Engineer: The target is the protein component of ribonuclease P from Roseivirga, or possibly one domain of it.

Its sequence is: MTEVRADIYRNTFPKTERLYKKKLIQELFDKGSSFYLYPFKVIYFDTKEESVPNQVLFSVSKRKFKTAVARNRIKRQLREGYRLNKRLAGTSGYLIAFIYTADKQQESRMIHKKMVKALQKLAQLHA

The starting design is a 64-residue minibinder: MKYYIVEAYSLNGNLLFLVRLKSLRAAYQSARFVTSMFKEDGEKFKMSISDEKTGKVYFEYIYQ

Co-folded model of the target and the binder:
Amino acid sequence: MTEVRADIYRNTFPKTERLYKKKLIQELFDKGSSFYLYPFKVIYFDTKEESVPNQVLFSVSKRKFKTAVARNRIKRQLREGYRLNKRLAGTSGYLIAFIYTADKQQESRMIHKKMVKALQKLAQLHA
Amino acid sequence: MKYYIVEAYSLNGNLLFLVRLKSLRAAYQSARFVTSMFKEDGEKFKMSISDEKTGKVYFEYIYQ
Repeated sequence: MTEVRADIYRNTFPKTERLYKKKLIQELFDKGSSFYLYPFKVIYFDTKEESVPNQVLFSVSKRKFKTAVARNRIKRQLREGYRLNKRLAGTSGYLIAFIYTADKQQESRMIHKKMVKALQKLAQLHA
Repeated sequence: MKYYIVEAYSLNGNLLFLVRLKSLRAAYQSARFVTSMFKEDGEKFKMSISDEKTGKVYFEYIYQ
């Protein structure tokens, strides 16, 4: 192996990048800033801990999507879009929530496109 | 404290984008970024920047 390419640093979503600790979630929602970009709202908070990865959660409106199956399908679309494009944020140590608020499930291609744009917007707000 | 609202709606009135920012410079930067993004996607929209408290409109743009 003569060269290791940047693509060997894969589009994964390990446990360390998942926001699940109650106190961190509370901090995000109490202190975070937000923007809306159809079809979801983005809430974000810079912890200033530059040595740790971003930690992300995905949420789907129970009011608009009554079954867990429907909500989990949308969550998977969001997670895949994030996983494949997370480097576009250009940040570390952020807490982030993507909250799907549209009335209907959208195609994965659209979700992924909007995830790219949301991450690029987050990068722009960081700069 | 003065906040500026950047918002974009589809021509049918559906909300496409919303952000609240502390400076007018940041609001124009955000509006330019989002305008470019929607145009790239062929999205038709109305964009505005306004003062949160007074409602004064600093910028409007329609892409059809």

Where does it sit?

Analyst: It lies against a target strand bearing F35, Y36 and L37, the adjoining loop residue Y38, and a helix bearing K113, K117, Q120, K121 and Q124. All structures and binding effects here come from computation rather than measurement.

Engineer: Binder L18, in the second strand, makes a backbone hydrogen bond with target Y36. What does L18I do?

Analyst: It is predicted to be neutral, so leucine stays. Isoleucine keeps the bond, which needs no particular side chain, and also leans against Y36 without evident gain.

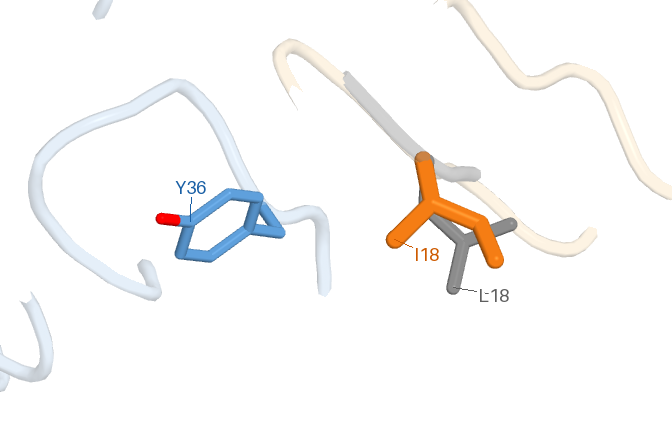
L18I is shown beside target Y36, with the old side chain gray, the new one orange and the target blue. Throughout, dashed lines are the polar contacts of just the one model drawn; the text goes by what most predictions agree on, which may be fewer bonds.

Engineer: Next along the binder strand, V19 touches target F35. How about V19L?

Analyst: That change is predicted to be deleterious. Leucine still meets F35, so the contacts leave the loss unexplained.

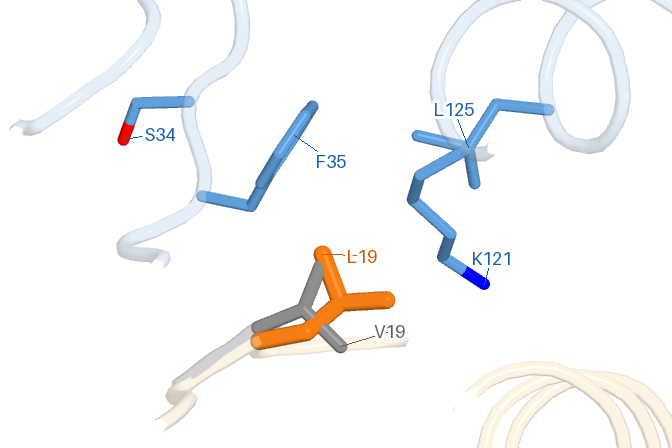
V19L is shown with target S34, F35, K121 and L125.

Engineer: Binder F17, on the same strand, nestles against target F35, L37 and K121. What happens with F17I?

Analyst: The prediction is deleterious. Isoleucine reaches only target L37, and binder F38 loses its own contact with that residue. The broad ring probably spans the target's strand and helix as a smaller side chain cannot.

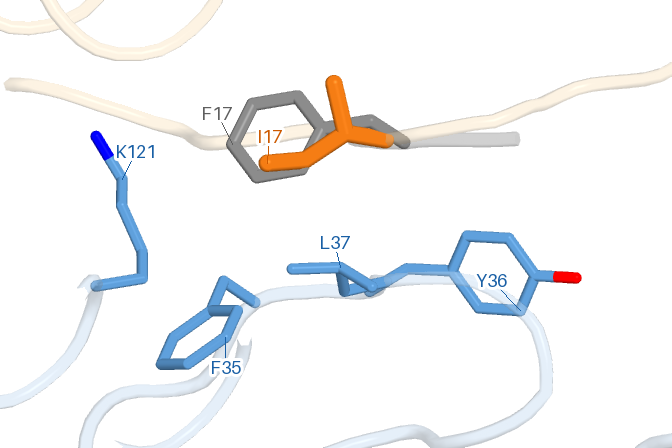
F17I is shown with target F35, Y36, L37 and K121.

Engineer: In the binder's first helix, M37 rests against target L37 and K117. And M37L?

Analyst: It is predicted to be deleterious too. The new leucine keeps K117 but misses target L37, suggesting that methionine's longer, flexible chain helps it reach both.

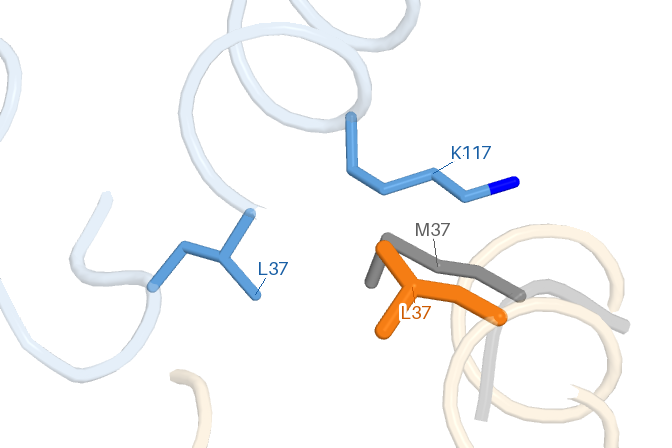
M37L is shown with target L37 and K117.

Engineer: F33, in that binder helix, lies along target Q120, K121 and Q124. What about F33W?

Analyst: This candidate is predicted to be neutral and is not kept. Tryptophan touches target K117 and K121, while binder F17 loses target F35. The larger ring seems to trade some contacts for another.

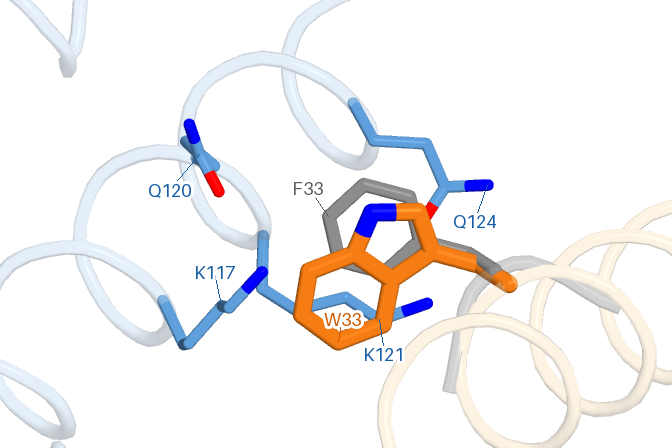
F33W is shown with target K117, Q120, K121 and Q124.

Engineer: Binder L15 sits in a loop, against target Y36. How does L15V fare?

Analyst: A deleterious effect is predicted. Valine still touches Y36, though being shorter it may cover the ring less well.

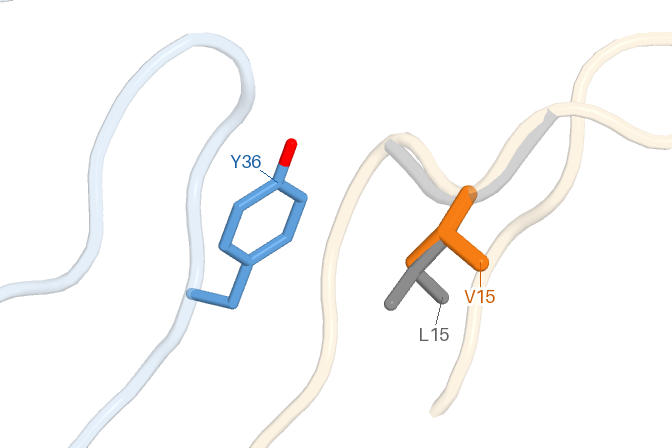
L15V is shown with target Y36.

Engineer: D41, in the binder helix, contacts target K113. What does D41F give?

Analyst: It is predicted to be strongly deleterious, and the binder can no longer be placed reliably. A bulky, uncharged ring may be a poor substitute for a carboxylate near the target's lysines.

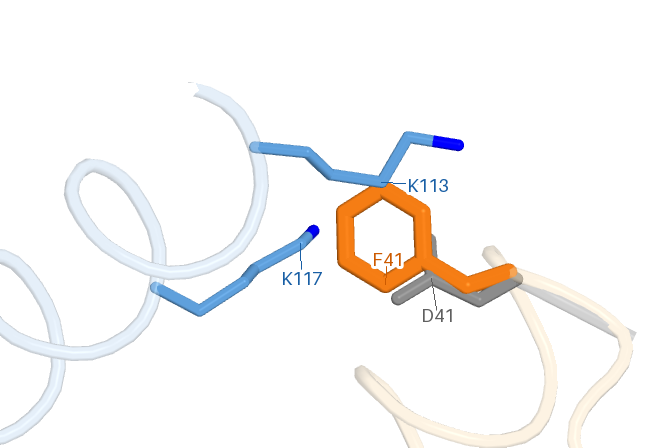
D41F is laid onto the earlier design's pose, with target K113 and K117.

Engineer: And D41L, replacing the same aspartate beside target K113?

Analyst: Again the prediction is strongly deleterious, with no dependable arrangement of the complex. Both hydrophobic replacements fare badly, which suggests that aspartate's charge or polarity matters.

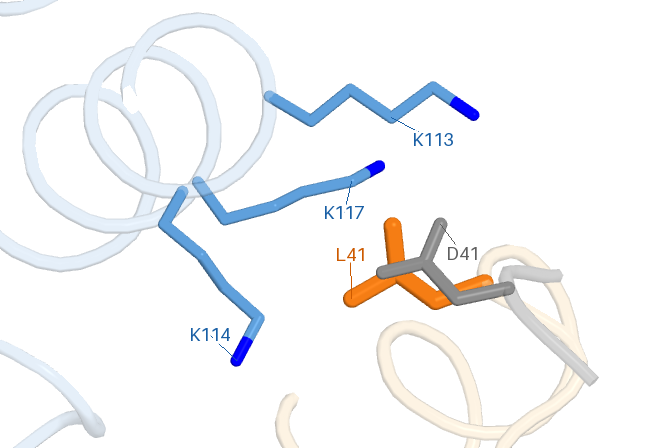
D41L is shown with target K113, K114 and K117.

Engineer: Its neighbour in the binder helix, E40, forms a salt bridge with target K117. What about E40P?

Analyst: This is predicted to be highly deleterious. Proline makes no lasting contact with the target. It removes the charge and, lacking a backbone amide hydrogen, may also distort the helix; this candidate cannot separate the two effects.

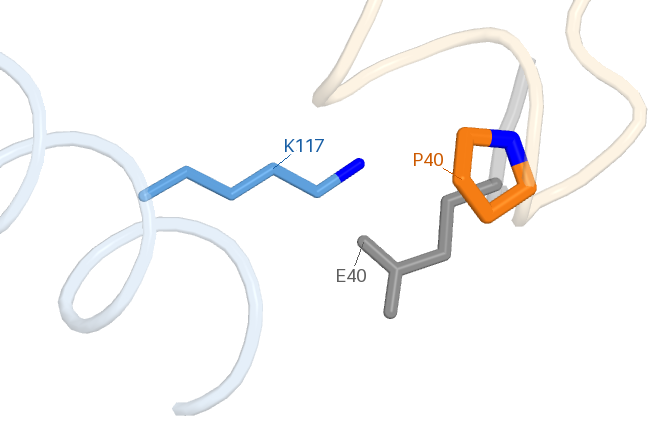
E40P is shown with target K117.

Engineer: Back in the binder loop, where L15 meets target Y36, what does L15W do?

Analyst: The predicted effect is strongly deleterious, and the binder's position becomes uncertain. Tryptophan may be too bulky; taken with valine, it suggests that leucine is about the size this spot accommodates.

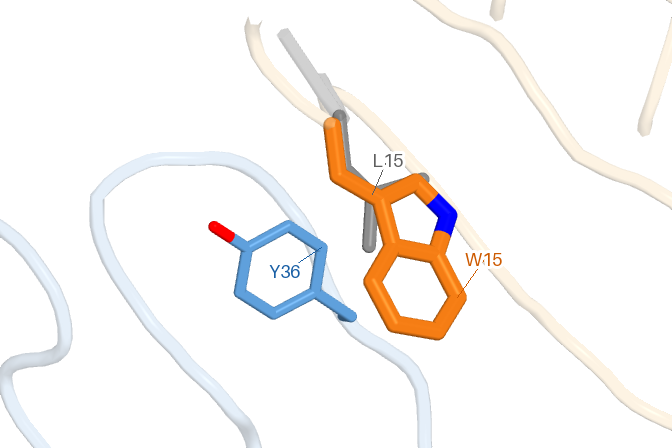
L15W is shown with target Y36.

Engineer: S30, in the binder helix, hydrogen-bonds to target K121. How about S30E?

Analyst: It is predicted to be severely deleterious. Glutamate forms a salt bridge with K121, but binder F33 loses target Q120. The longer side chain may disturb nearby packing by more than the charge pair repays.

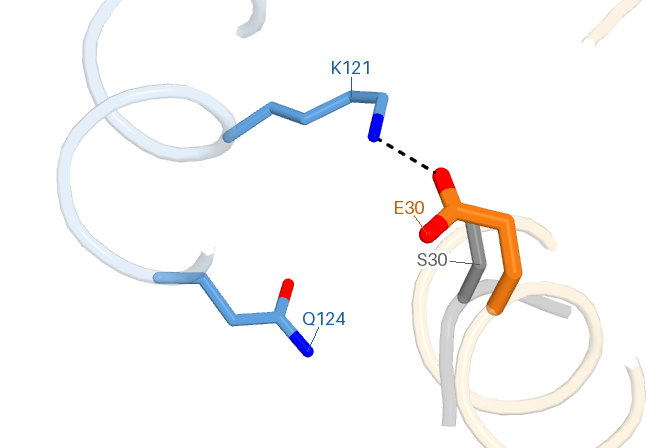
S30E is shown with target K121 and Q124.

Engineer: The starting sequence remains the best design so far. What about L18A, where the binder's backbone bonds to that of target Y36?

Analyst: That change is predicted to be strongly beneficial, giving a new best design so far. Alanine makes the same backbone bond, so the contacts do not explain the gain. Perhaps a small side chain lets the strands settle together more easily than leucine or isoleucine does.

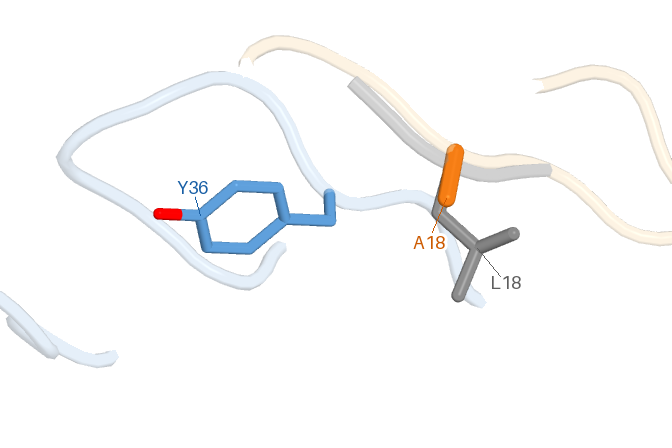
L18A is shown with target Y36.

Engineer: With L18A carried forward, what does F17S do to the binder, replacing the ring that touches target F35, L37 and K121?

Analyst: A strongly deleterious effect is predicted. Serine hydrogen-bonds to the backbone of target Y36, but that apparently cannot make up for the ring's lost nonpolar contact.

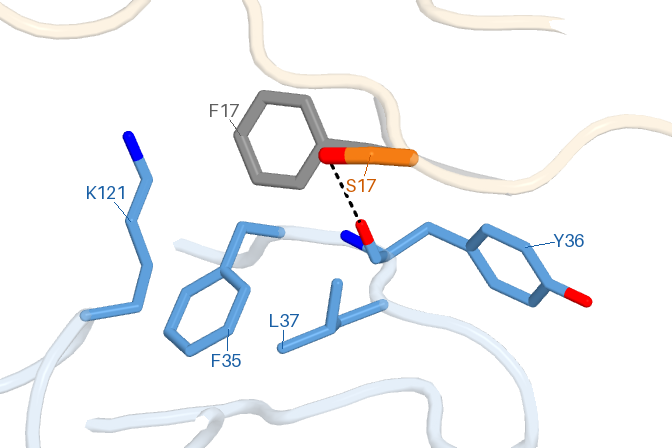
F17S is shown with target F35, Y36, L37 and K121.

Engineer: Binder V19 still rests on target F35. What happens with V19Q?

Analyst: It is predicted to be beneficial and joins L18A in the best design so far. Glutamine keeps the F35 contact, while binder D41 loses a salt bridge with target K113, so the contacts offer no clear reason. A polar tip may suit this spot better than valine or leucine, although V19L is judged without L18A.

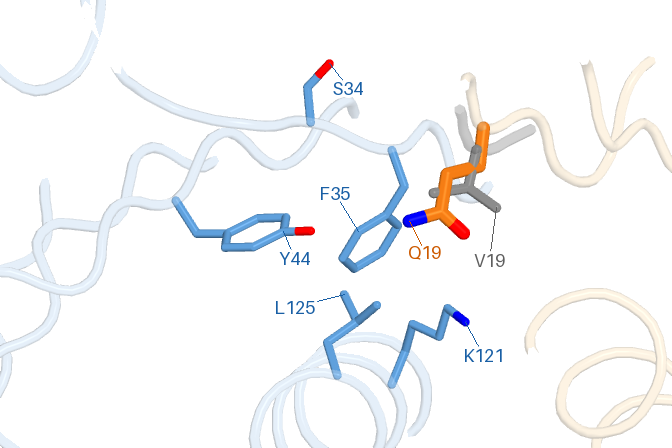
V19Q is shown with target S34, F35, Y44, K121 and L125.

Engineer: Binder A18 holds the backbone bond to target Y36. With V19Q present, what does A18L do?

Analyst: Restoring leucine is predicted to be deleterious, so alanine stays. The bond persists, and the preference for a small side chain appears to hold with either neighbour at binder position 19.

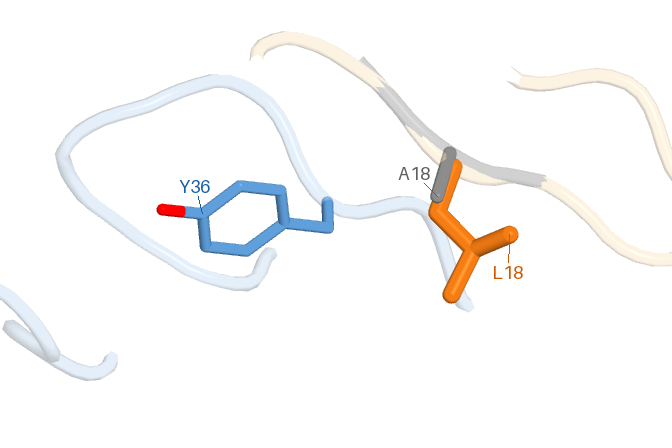
A18L is shown with target Y36.

Engineer: In the L18A+V19Q design, binder F17 still meets target F35, L37 and K121. How does F17S fare here?

Analyst: It is predicted to be strongly deleterious, this time without any trustworthy placement of the binder. The retained changes do not seem to make the ring dispensable.

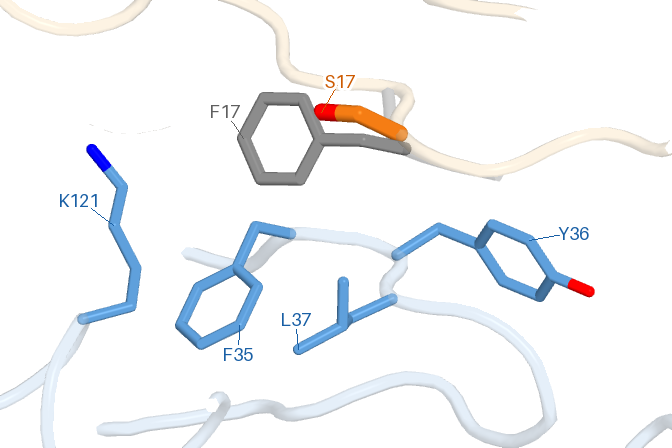
F17S is laid onto the earlier design's pose, with target F35, Y36, L37 and K121.

Engineer: Which design comes out best overall?

Analyst: The one carrying L18A+V19Q. Together these changes are predicted to be strongly beneficial relative to the start, and the interface is modelled with confidence.

Its sequence is: MKYYIVEAYSLNGNLLFAQRLKSLRAAYQSARFVTSMFKEDGEKFKMSISDEKTGKVYFEYIYQ

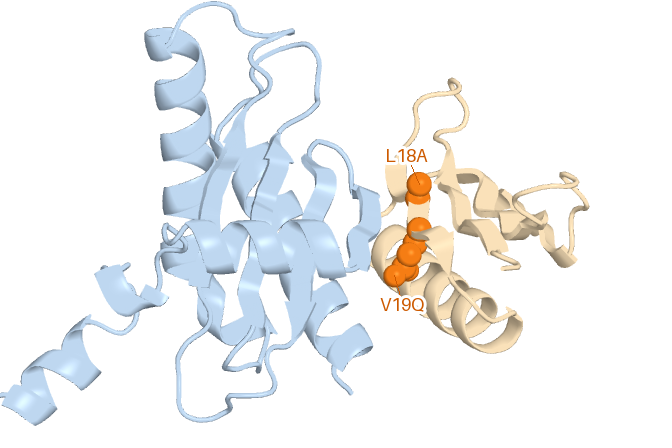
The whole final complex shows the target in pale blue and the binder in pale orange, with the L18A+V19Q side chains as orange spheres.

Engineer: What does this target want from a binder?

Analyst: The predictions favor a strand that pairs backbone to backbone, binder L16 with target Y38 and binder A18 with target Y36. In that stretch of the binder, they favor leucine at 15 against target Y36, phenylalanine at 17 spanning target F35, L37 and K121, a small alanine at 18, and glutamine at 19 against target F35.

On the binder helix, they favor a small polar serine at 30 for target K121, an aromatic ring at 33, and methionine at 37 reaching target L37 and K117. Binder V34 and F38 add contacts with target K121 and L37, respectively. Aspartate suits binder position 41, where in the final design it touches target K113 and forms a salt bridge with K117.

The predictions argue against shrinking binder F17, swapping L15 for valine or tryptophan, or putting leucine at 18, 19 or 37. They also disfavor glutamate at 30, proline at 40, and hydrophobic side chains at 41 beside the target's lysines.